# Shaping a minibinder for a helical surface on an Hpt domain

A helical surface that mixes hydrophobic and polar side chains poses a double problem. A binder must cover the methionines, valines, leucines and phenylalanine, yet any serine or charged group it buries along the way needs a partner to replace the water it loses. The target here, an Hpt domain-containing protein from Kordiimonas, presents such a surface.

Target sequence: MGDTYPVFDESVFERMKSDVGDDVALMLLGSLQGEIGKGAVALRQHFIAQDYHMLENQAHALKSAVRSFGAMKLGEACLELEMAGKENRSWSELEQLLNDFESVSDETLSALKQ

The starting design is a 73-residue minibinder: DDDDDEDESRKRRRFRRRLKKLRDRAKKKLEKNGDDKKLKKLLKIIEQALENFDKISIAEISIFINQAEEMLA

This is the structural model for those sequences.
């Protein structure tokens, strides 16, 4: 892919702060970090269980959450997992996508702590 | 999907109601512990979220409610 998505688009978060206030936005950002962690654990568990449907649904939900905060690179990793699950792609391919997702998840969490 | 707006409206009503309940719980806890600075700040943040509710997406408010519930538990 020639496109590069930002790990964290701060302009999205700045707009959120303008809309709802700094304190609400900061609380929301902290909550997102928890959701990313829980979502990553769930995705790995669904992969181990070889459950296409649950993996697709978890990836879809996490995609929506991270995109709303400007975590666009992680959003794209979620989309790839969602589509691979929906299309019943091989579990070897799903493992590669999940490994990539976990790497981007760690990168995203580091960026959000700043 | 064409039904996303209707489902979102229903979800928003439920979330607003839950958020109002959280506000009331925070107020009651603060009556017992009037010097609790963390609780005062949480109540203020919940009231701000209610005031700006229409500007907060469903994903954002869902995460907010979960966090506020944990903090008030």

All structures and judgments of binding below come from prediction, and none has been measured.

In the starting model, the binder's helix 2 lies along the target from D19 to M27, while helix 3 reaches across target L28, S31 and F69 to E35 and K38. Each design is built on the running best and compared with it. Substitutions are always in the binder, and target residues are labelled as such.

## Helix 2 and the start of helix 3

Design 1 makes the substitutions Q48→D/K55→S/E60→Y. On helix 2, Q48 grazes target D23 and V24, and K55 rests against target D19. On helix 3, E60 meets target M16, L28 and F69. With these substitutions in place, predicted binding is much weaker than for the starting design, which remains the running best. The binder cannot be placed reliably, so its new contacts are unknown. An added carboxylate near target D23 and a bulky ring at position 60 are both plausible causes.

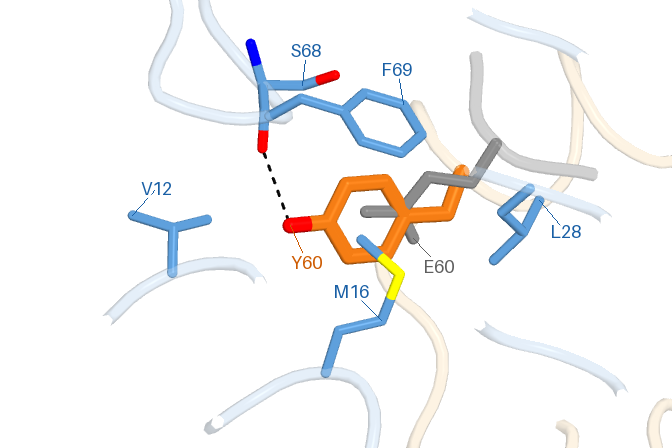
E60→Y near target M16, L28 and F69, with the old side chain gray, the new one orange and target residues blue. Each close-up shows one of several predicted models, with close polar atoms joined by dashes; the discussion ignores those that don't recur across predictions.

Design 2 carries A49→T, at a helix 2 alanine whose methyl group sits against target V24. In this model, the substitution appears to leave the binder worse at binding the target, and it is dropped. No dependable bound arrangement emerges. Threonine is larger, more polar and less suited to a helix than alanine, and any of these differences could disturb close packing against a valine.

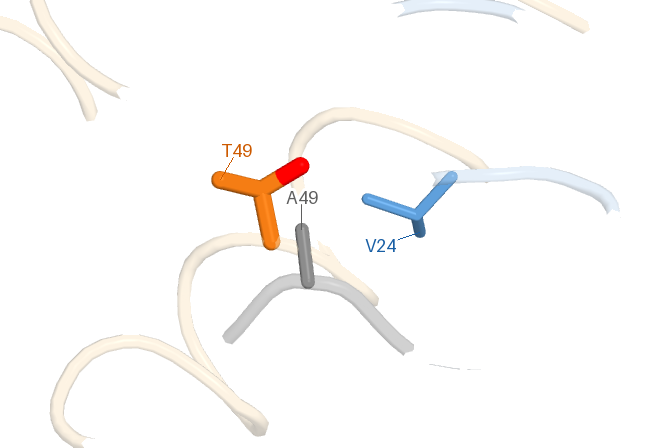
A49→T beside target V24.

Design 3 introduces N52→V/N66→R. N52 on helix 2 lies against target V20, and N66 on helix 3 only just reaches target E35. The pair is predicted to be beneficial for binding, and this design becomes the running best. V52 offers target V20 a nonpolar partner, and R66 forms a salt bridge with target E35. Binder Q67 gains a hydrogen bond to the backbone of target S31, while I56 leaves target V20 and E60 leaves target L28. Both substitutions match their surroundings chemically, so either or both may be responsible.

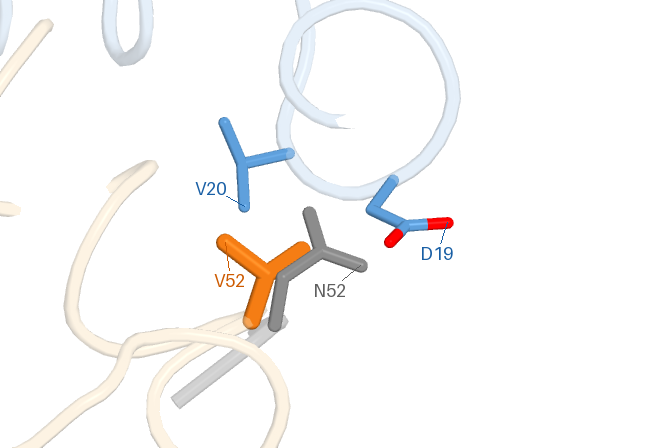
N52→V with target D19 and V20.

Design 4 makes E60→Q, where the glutamate now lies against target M16, S68 and F69. The substitution is expected to improve affinity for the target, and it is carried forward. Q60 stays against target S68 and F69 and forms a hydrogen bond to the backbone of that serine. Glutamine has nearly the shape of glutamate, but it is uncharged and can donate a hydrogen bond, which probably suits this partly nonpolar patch better.

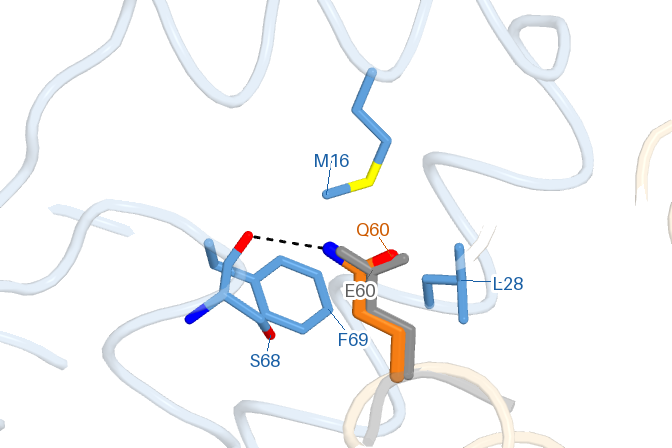
E60→Q among target M16, L28, S68 and F69.

Design 5 combines Q48→M/V52→L on helix 2. Q48 brushes target D23 and V24, while V52 covers target V20. The pair is predicted to strongly disfavor complex formation, and neither substitution is kept. The model gives no trustworthy placement to inspect. Leucine may be too long for the space beside target V20, but the methionine could equally be at fault.

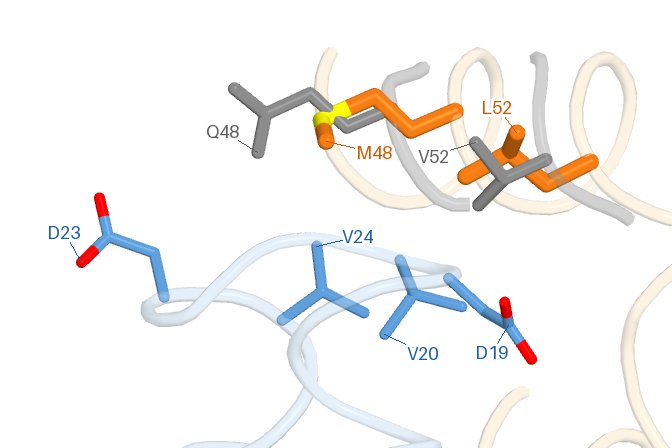
Q48→M/V52→L facing target D19, V20, D23 and V24.

Design 6 carries Q48→K/Q60→F/R66→A. Q48 lies at the edge of target D23 and V24, Q60 bonds to the backbone of target S68, and R66 pairs with target E35. With all three in place, computed binding is far weaker than for the running best, which stands. K48 reaches target V24 and F60 meets target L28, S68 and F69, but the hydrogen bond and salt bridge disappear, and binder I56, A59 and I63 lose packing. The new contacts apparently cannot repay these losses.

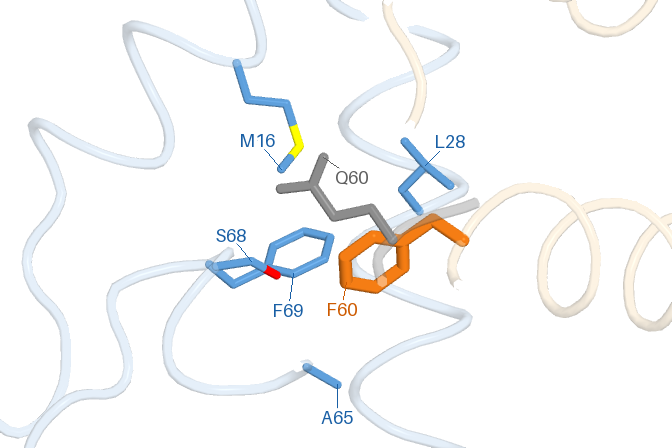
Q60→F with target L28, S68 and F69.

## The central face of helix 3 and its neighbors

Design 7 makes F64→I, at a helix 3 ring that lies over target M27 and L28. In this model, isoleucine appears to make the design a poorer binder, so phenylalanine stays. I64 keeps target L28 but not M27. Binder K44 picks up target M27 and I63 reaches target A65, yet L42 loses target M27 and I45 loses target D23 and V24. The broad ring may help seat helix 2 as well as making its own contacts.

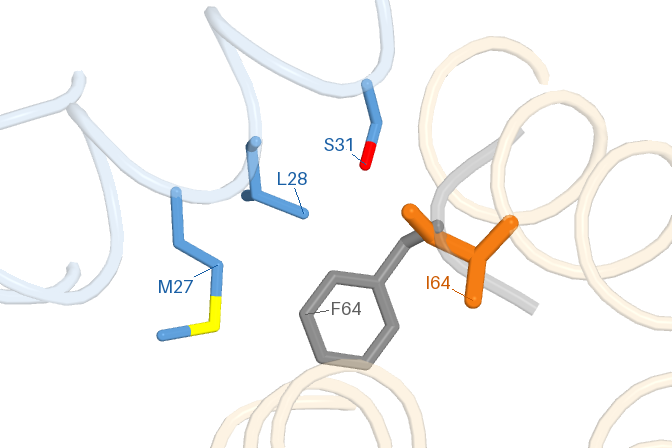
F64→I near target M27, L28 and S31.

Design 8 introduces I63→A/E70→K on helix 3. I63 nestles among target S31, L32, E35 and F69, and E70 forms a salt bridge with target K38. Relative to the running best, the pair is predicted to be detrimental to binding, and it is set aside. A63 touches only target E35, K70 finds no lasting partner, and binder Q67 loses a hydrogen bond to target S31. Both an underfilled hydrophobic site and a positive charge near target K38 could contribute.

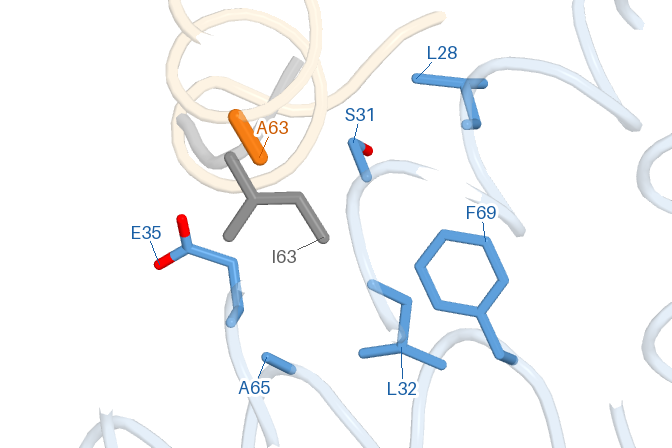
I63→A among target S31, L32, E35 and F69.

Design 9 carries A59→V, early in helix 3, where alanine touches target S64. The substitution improves predicted affinity and joins the running best. V59 spans target S64 and A65, although binder Q67 slips off target M27. The extra methyl groups probably fill space that alanine leaves open.

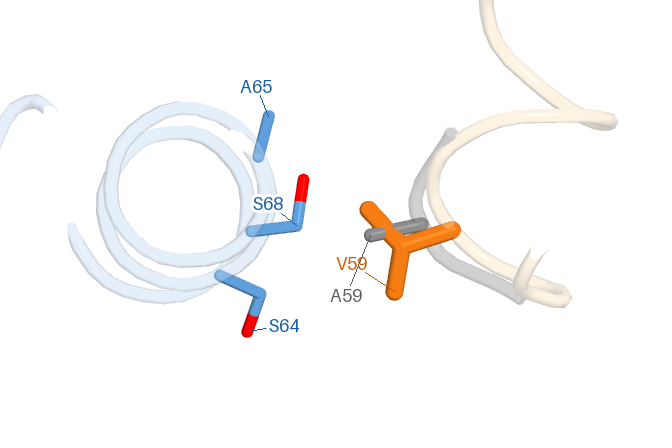
A59→V beside target S64, A65 and S68.

Design 10 makes E51→K/F64→L/Q67→H. E51 on helix 2 has no persistent target contact, F64 covers target M27 and L28, and Q67 forms hydrogen bonds to the side chain and backbone of target S31. The combination is expected to disfavor complex formation markedly, and it is discarded. K51 stays free, while L64 and H67 touch only target M27. Helix 2 contacts also shift, with Q48 engaging target V20 and V24 as L42 and A49 lose their partners. Loss of the ring and of the serine hydrogen bonds may both matter.

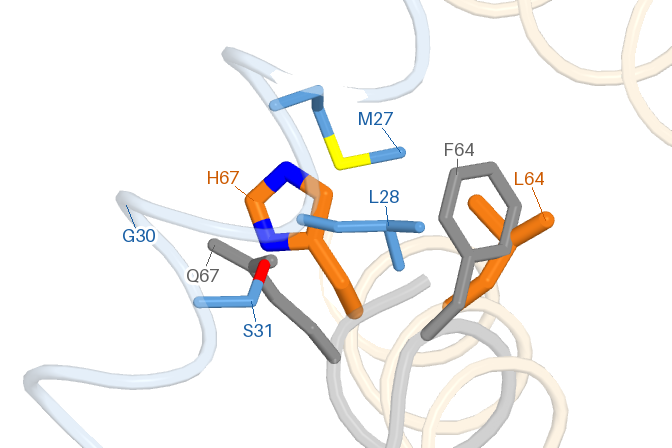
F64→L/Q67→H with target M27, L28, G30 and S31.

Design 11 shortens two side chains with I45→V/I56→V. I45 on helix 2 contacts target D23, V24 and M27, and I56 in the following loop contacts target L28. With both valines in place, modelled binding is about the same as for the running best, which is retained. V45 keeps the same partners, whereas V56 merely skims target V20. Nearby contacts are traded, with binder V59 moving from target S64 and A65 to S68, and Q60 gaining target M16. Gains and losses may roughly cancel.

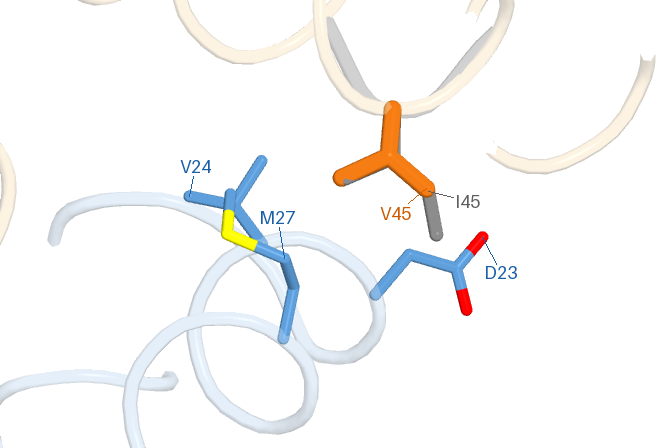
I45→V against target D23, V24 and M27.

Design 12 tests I63→L, at the position surrounded by target S31, L32, E35 and F69. In this model, leucine appears to leave the binder no better or worse at binding, so the running best is unchanged. L63 holds only target E35, and binder Q67 exchanges a hydrogen bond to target S31 for contact with target M27. The thinner contacts do not readily explain the tie, though the two isomers supply the same nonpolar bulk.

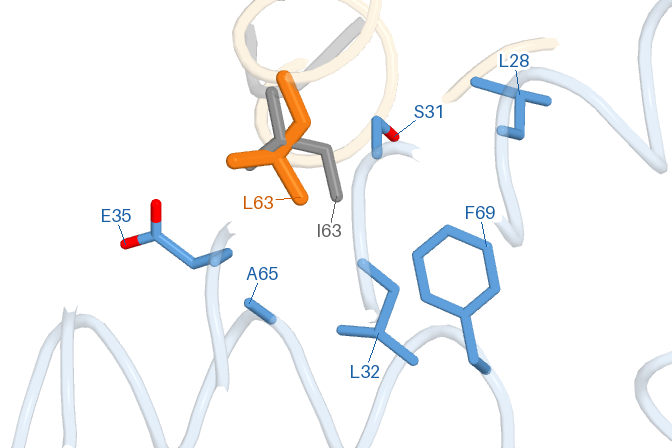
I63→L among target S31, L32, E35 and F69.

Design 13 combines L39→M/I63→L/Q67→H. L39 on helix 2 makes no regular contact with the target, I63 occupies the site just described, and Q67 bonds to target S31. Together the substitutions are predicted to benefit binding, and all three are carried forward. M39 remains off the interface, and L63 meets target L32, E35 and A65. H67 keeps the hydrogen bonds to target S31 while also lying against target M27 and G30. Since L63 alone is neutral, the histidine is a plausible contributor. It is never tested alone, however, and its failure to make these bonds in design 10 suggests that its fit depends on its neighbors.

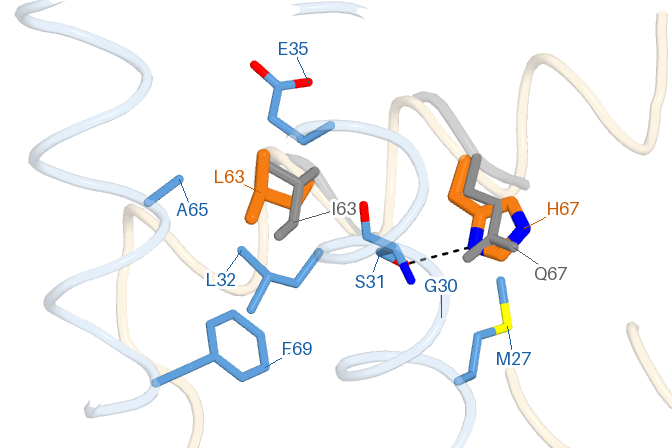
I63→L/Q67→H with target M27, G30, S31, L32, E35 and A65.

Design 14 makes F64→L alone, replacing the ring over target M27 and L28. The substitution weakens computed affinity and is not kept. L64 touches the same residues, but binder I56 loses target L28, L63 loses target A65, and H67 loses its bond to the backbone of target S31. As with isoleucine, a smaller aliphatic side chain seems less able to support the surrounding interface.

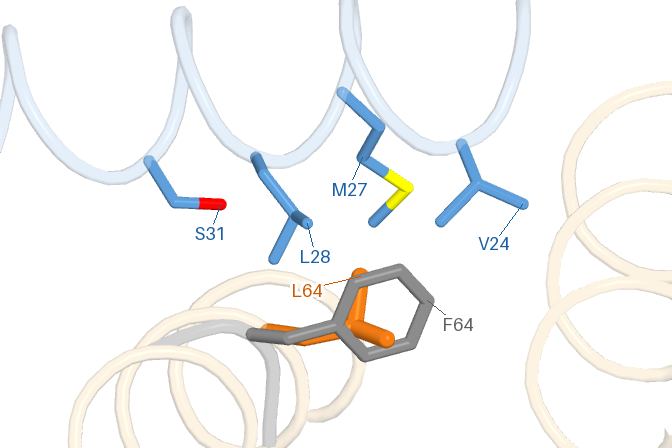
F64→L near target V24, M27, L28 and S31.

## The flanks of helix 3 and the outer surface

Design 15 introduces R66→H/M71→Y on helix 3. R66 forms the salt bridge with target E35, and M71 lightly touches target M27. The pair is predicted to disfavor complex formation, so the running best stands. H66 forms a hydrogen bond to target K38 instead, and Y71 has no stable partner. Histidine, shorter and mostly uncharged, is probably a poor replacement in the salt bridge, although the tyrosine may also play a part.

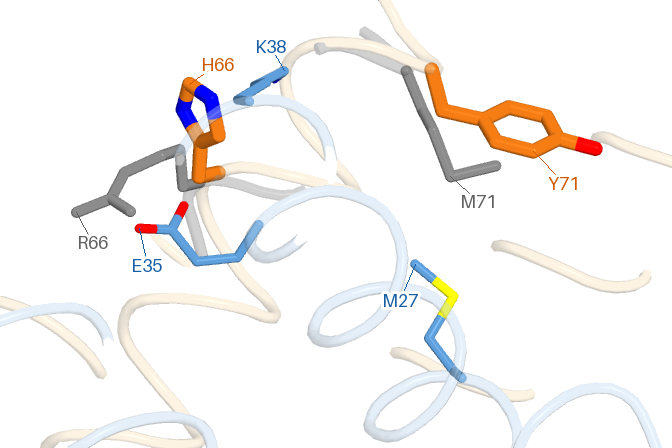
R66→H/M71→Y with target M27, E35 and K38.

Design 16 carries I61→L, at a helix 3 position with no sustained target contact. With leucine in place, predicted binding is about level with the running best, and isoleucine is retained. L61 does not engage the target either, which is consistent with a conservative exchange off the binding face.

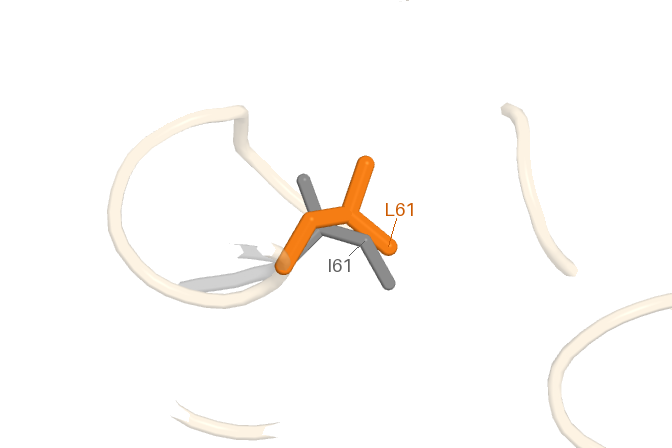
I61→L, with no target residue near enough to be drawn.

Design 17 makes K55→R/F64→I/A68→K. K55 rests on target D19, F64 covers target M27 and L28, and A68 on helix 3 grazes target M27. In this model, the substitutions appear to leave the binder much worse at binding, and none is kept. R55 only brushes target D19 and V20, I64 retains the ring's partners, and K68 meets target M27. Binder L42 and I45 lose the same contacts as in design 7, which suggests that removing the ring is again part of the cause.

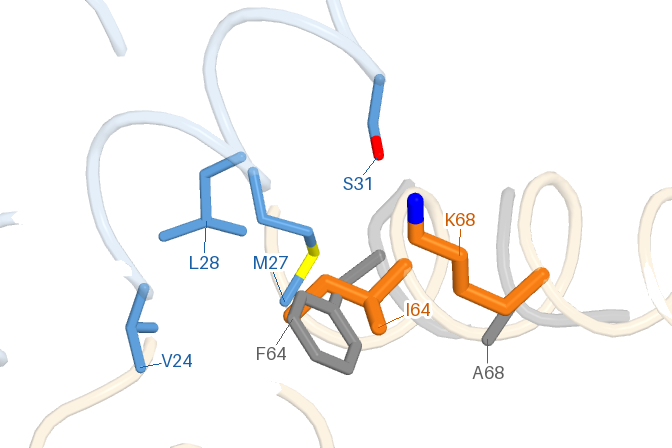
F64→I/A68→K near target V24, M27, L28 and S31.

Design 18 combines Q60→N/H67→Y/A68→L. Q60 bonds to the backbone of target S68, H67 bonds to target S31, and A68 sits at the fringe of target M27. Relative to the running best, the set is expected to be detrimental to binding, and it is dropped. N60 bonds to the side chain of target S68 instead. Y67 keeps histidine's packing without its hydrogen bonds, L68 adds little, and binder L63 loses target L32. Altered hydrogen bonding at either serine could account for the result.

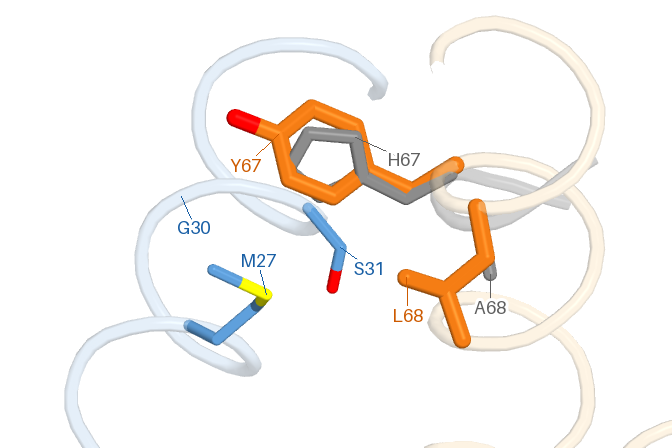
H67→Y/A68→L beside target M27, G30 and S31.

Design 19 carries D7→E, in a loop near the binder's N terminus that makes no consistent target contact. The substitution leaves predicted affinity essentially as it is and is not adopted. E7 also stays clear of the target, so lengthening the side chain at constant charge presumably changes little.

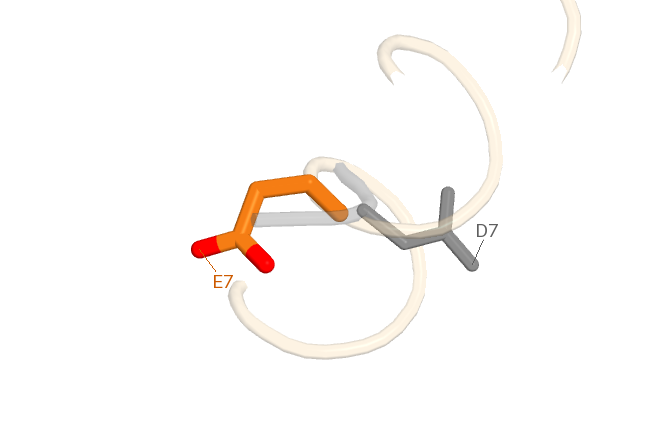
D7→E, with no target residue close enough to show.

## The interface as a whole

The overall best is design 13, which carries L39→M/N52→V/A59→V/E60→Q/I63→L/N66→R/Q67→H. It is predicted to bind far better than the starting design, and its interface is modelled with confidence.

Final sequence: DDDDDEDESRKRRRFRRRLKKLRDRAKKKLEKNGDDKKMKKLLKIIEQALEVFDKISIVQISLFIRHAEEMLA

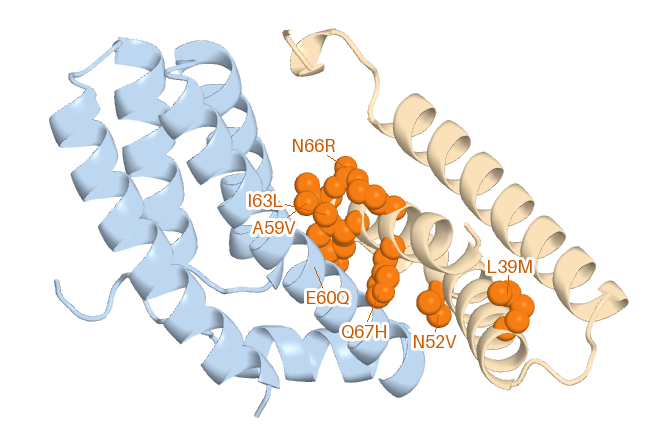
The final complex, with the target pale blue, the binder pale orange and side chains that differ from the start as orange spheres.

The predictions favor a hydrophobic center built around binder F64, whose ring covers target M27 and L28 and outperforms both leucine and isoleucine. Beside it, position 63 accepts either isoleucine or leucine near target L32, and valine at 59 does better than alanine against target S64 and A65. On helix 2 and its loop, L42, I45, A49, V52 and I56 extend the nonpolar cover across target V20, V24, M27 and L28, with valine tolerated at 45 and 56.

Around this center, the favored design gives polar groups specific partners. Neutral Q60 bonds to the backbone of target S68, H67 bonds to target S31, and R66 and E70 complement the charges of target E35 and K38. Of these, only the glutamine is supported by a single substitution.

The predictions argue against removing the ring at 64 or placing threonine at 49. Less certainly, because the substitutions come in groups, they also argue against aromatic residues at 60, alanine at 63, tyrosine at 67, replacing Q48, and breaking the salt bridges to target E35 and K38.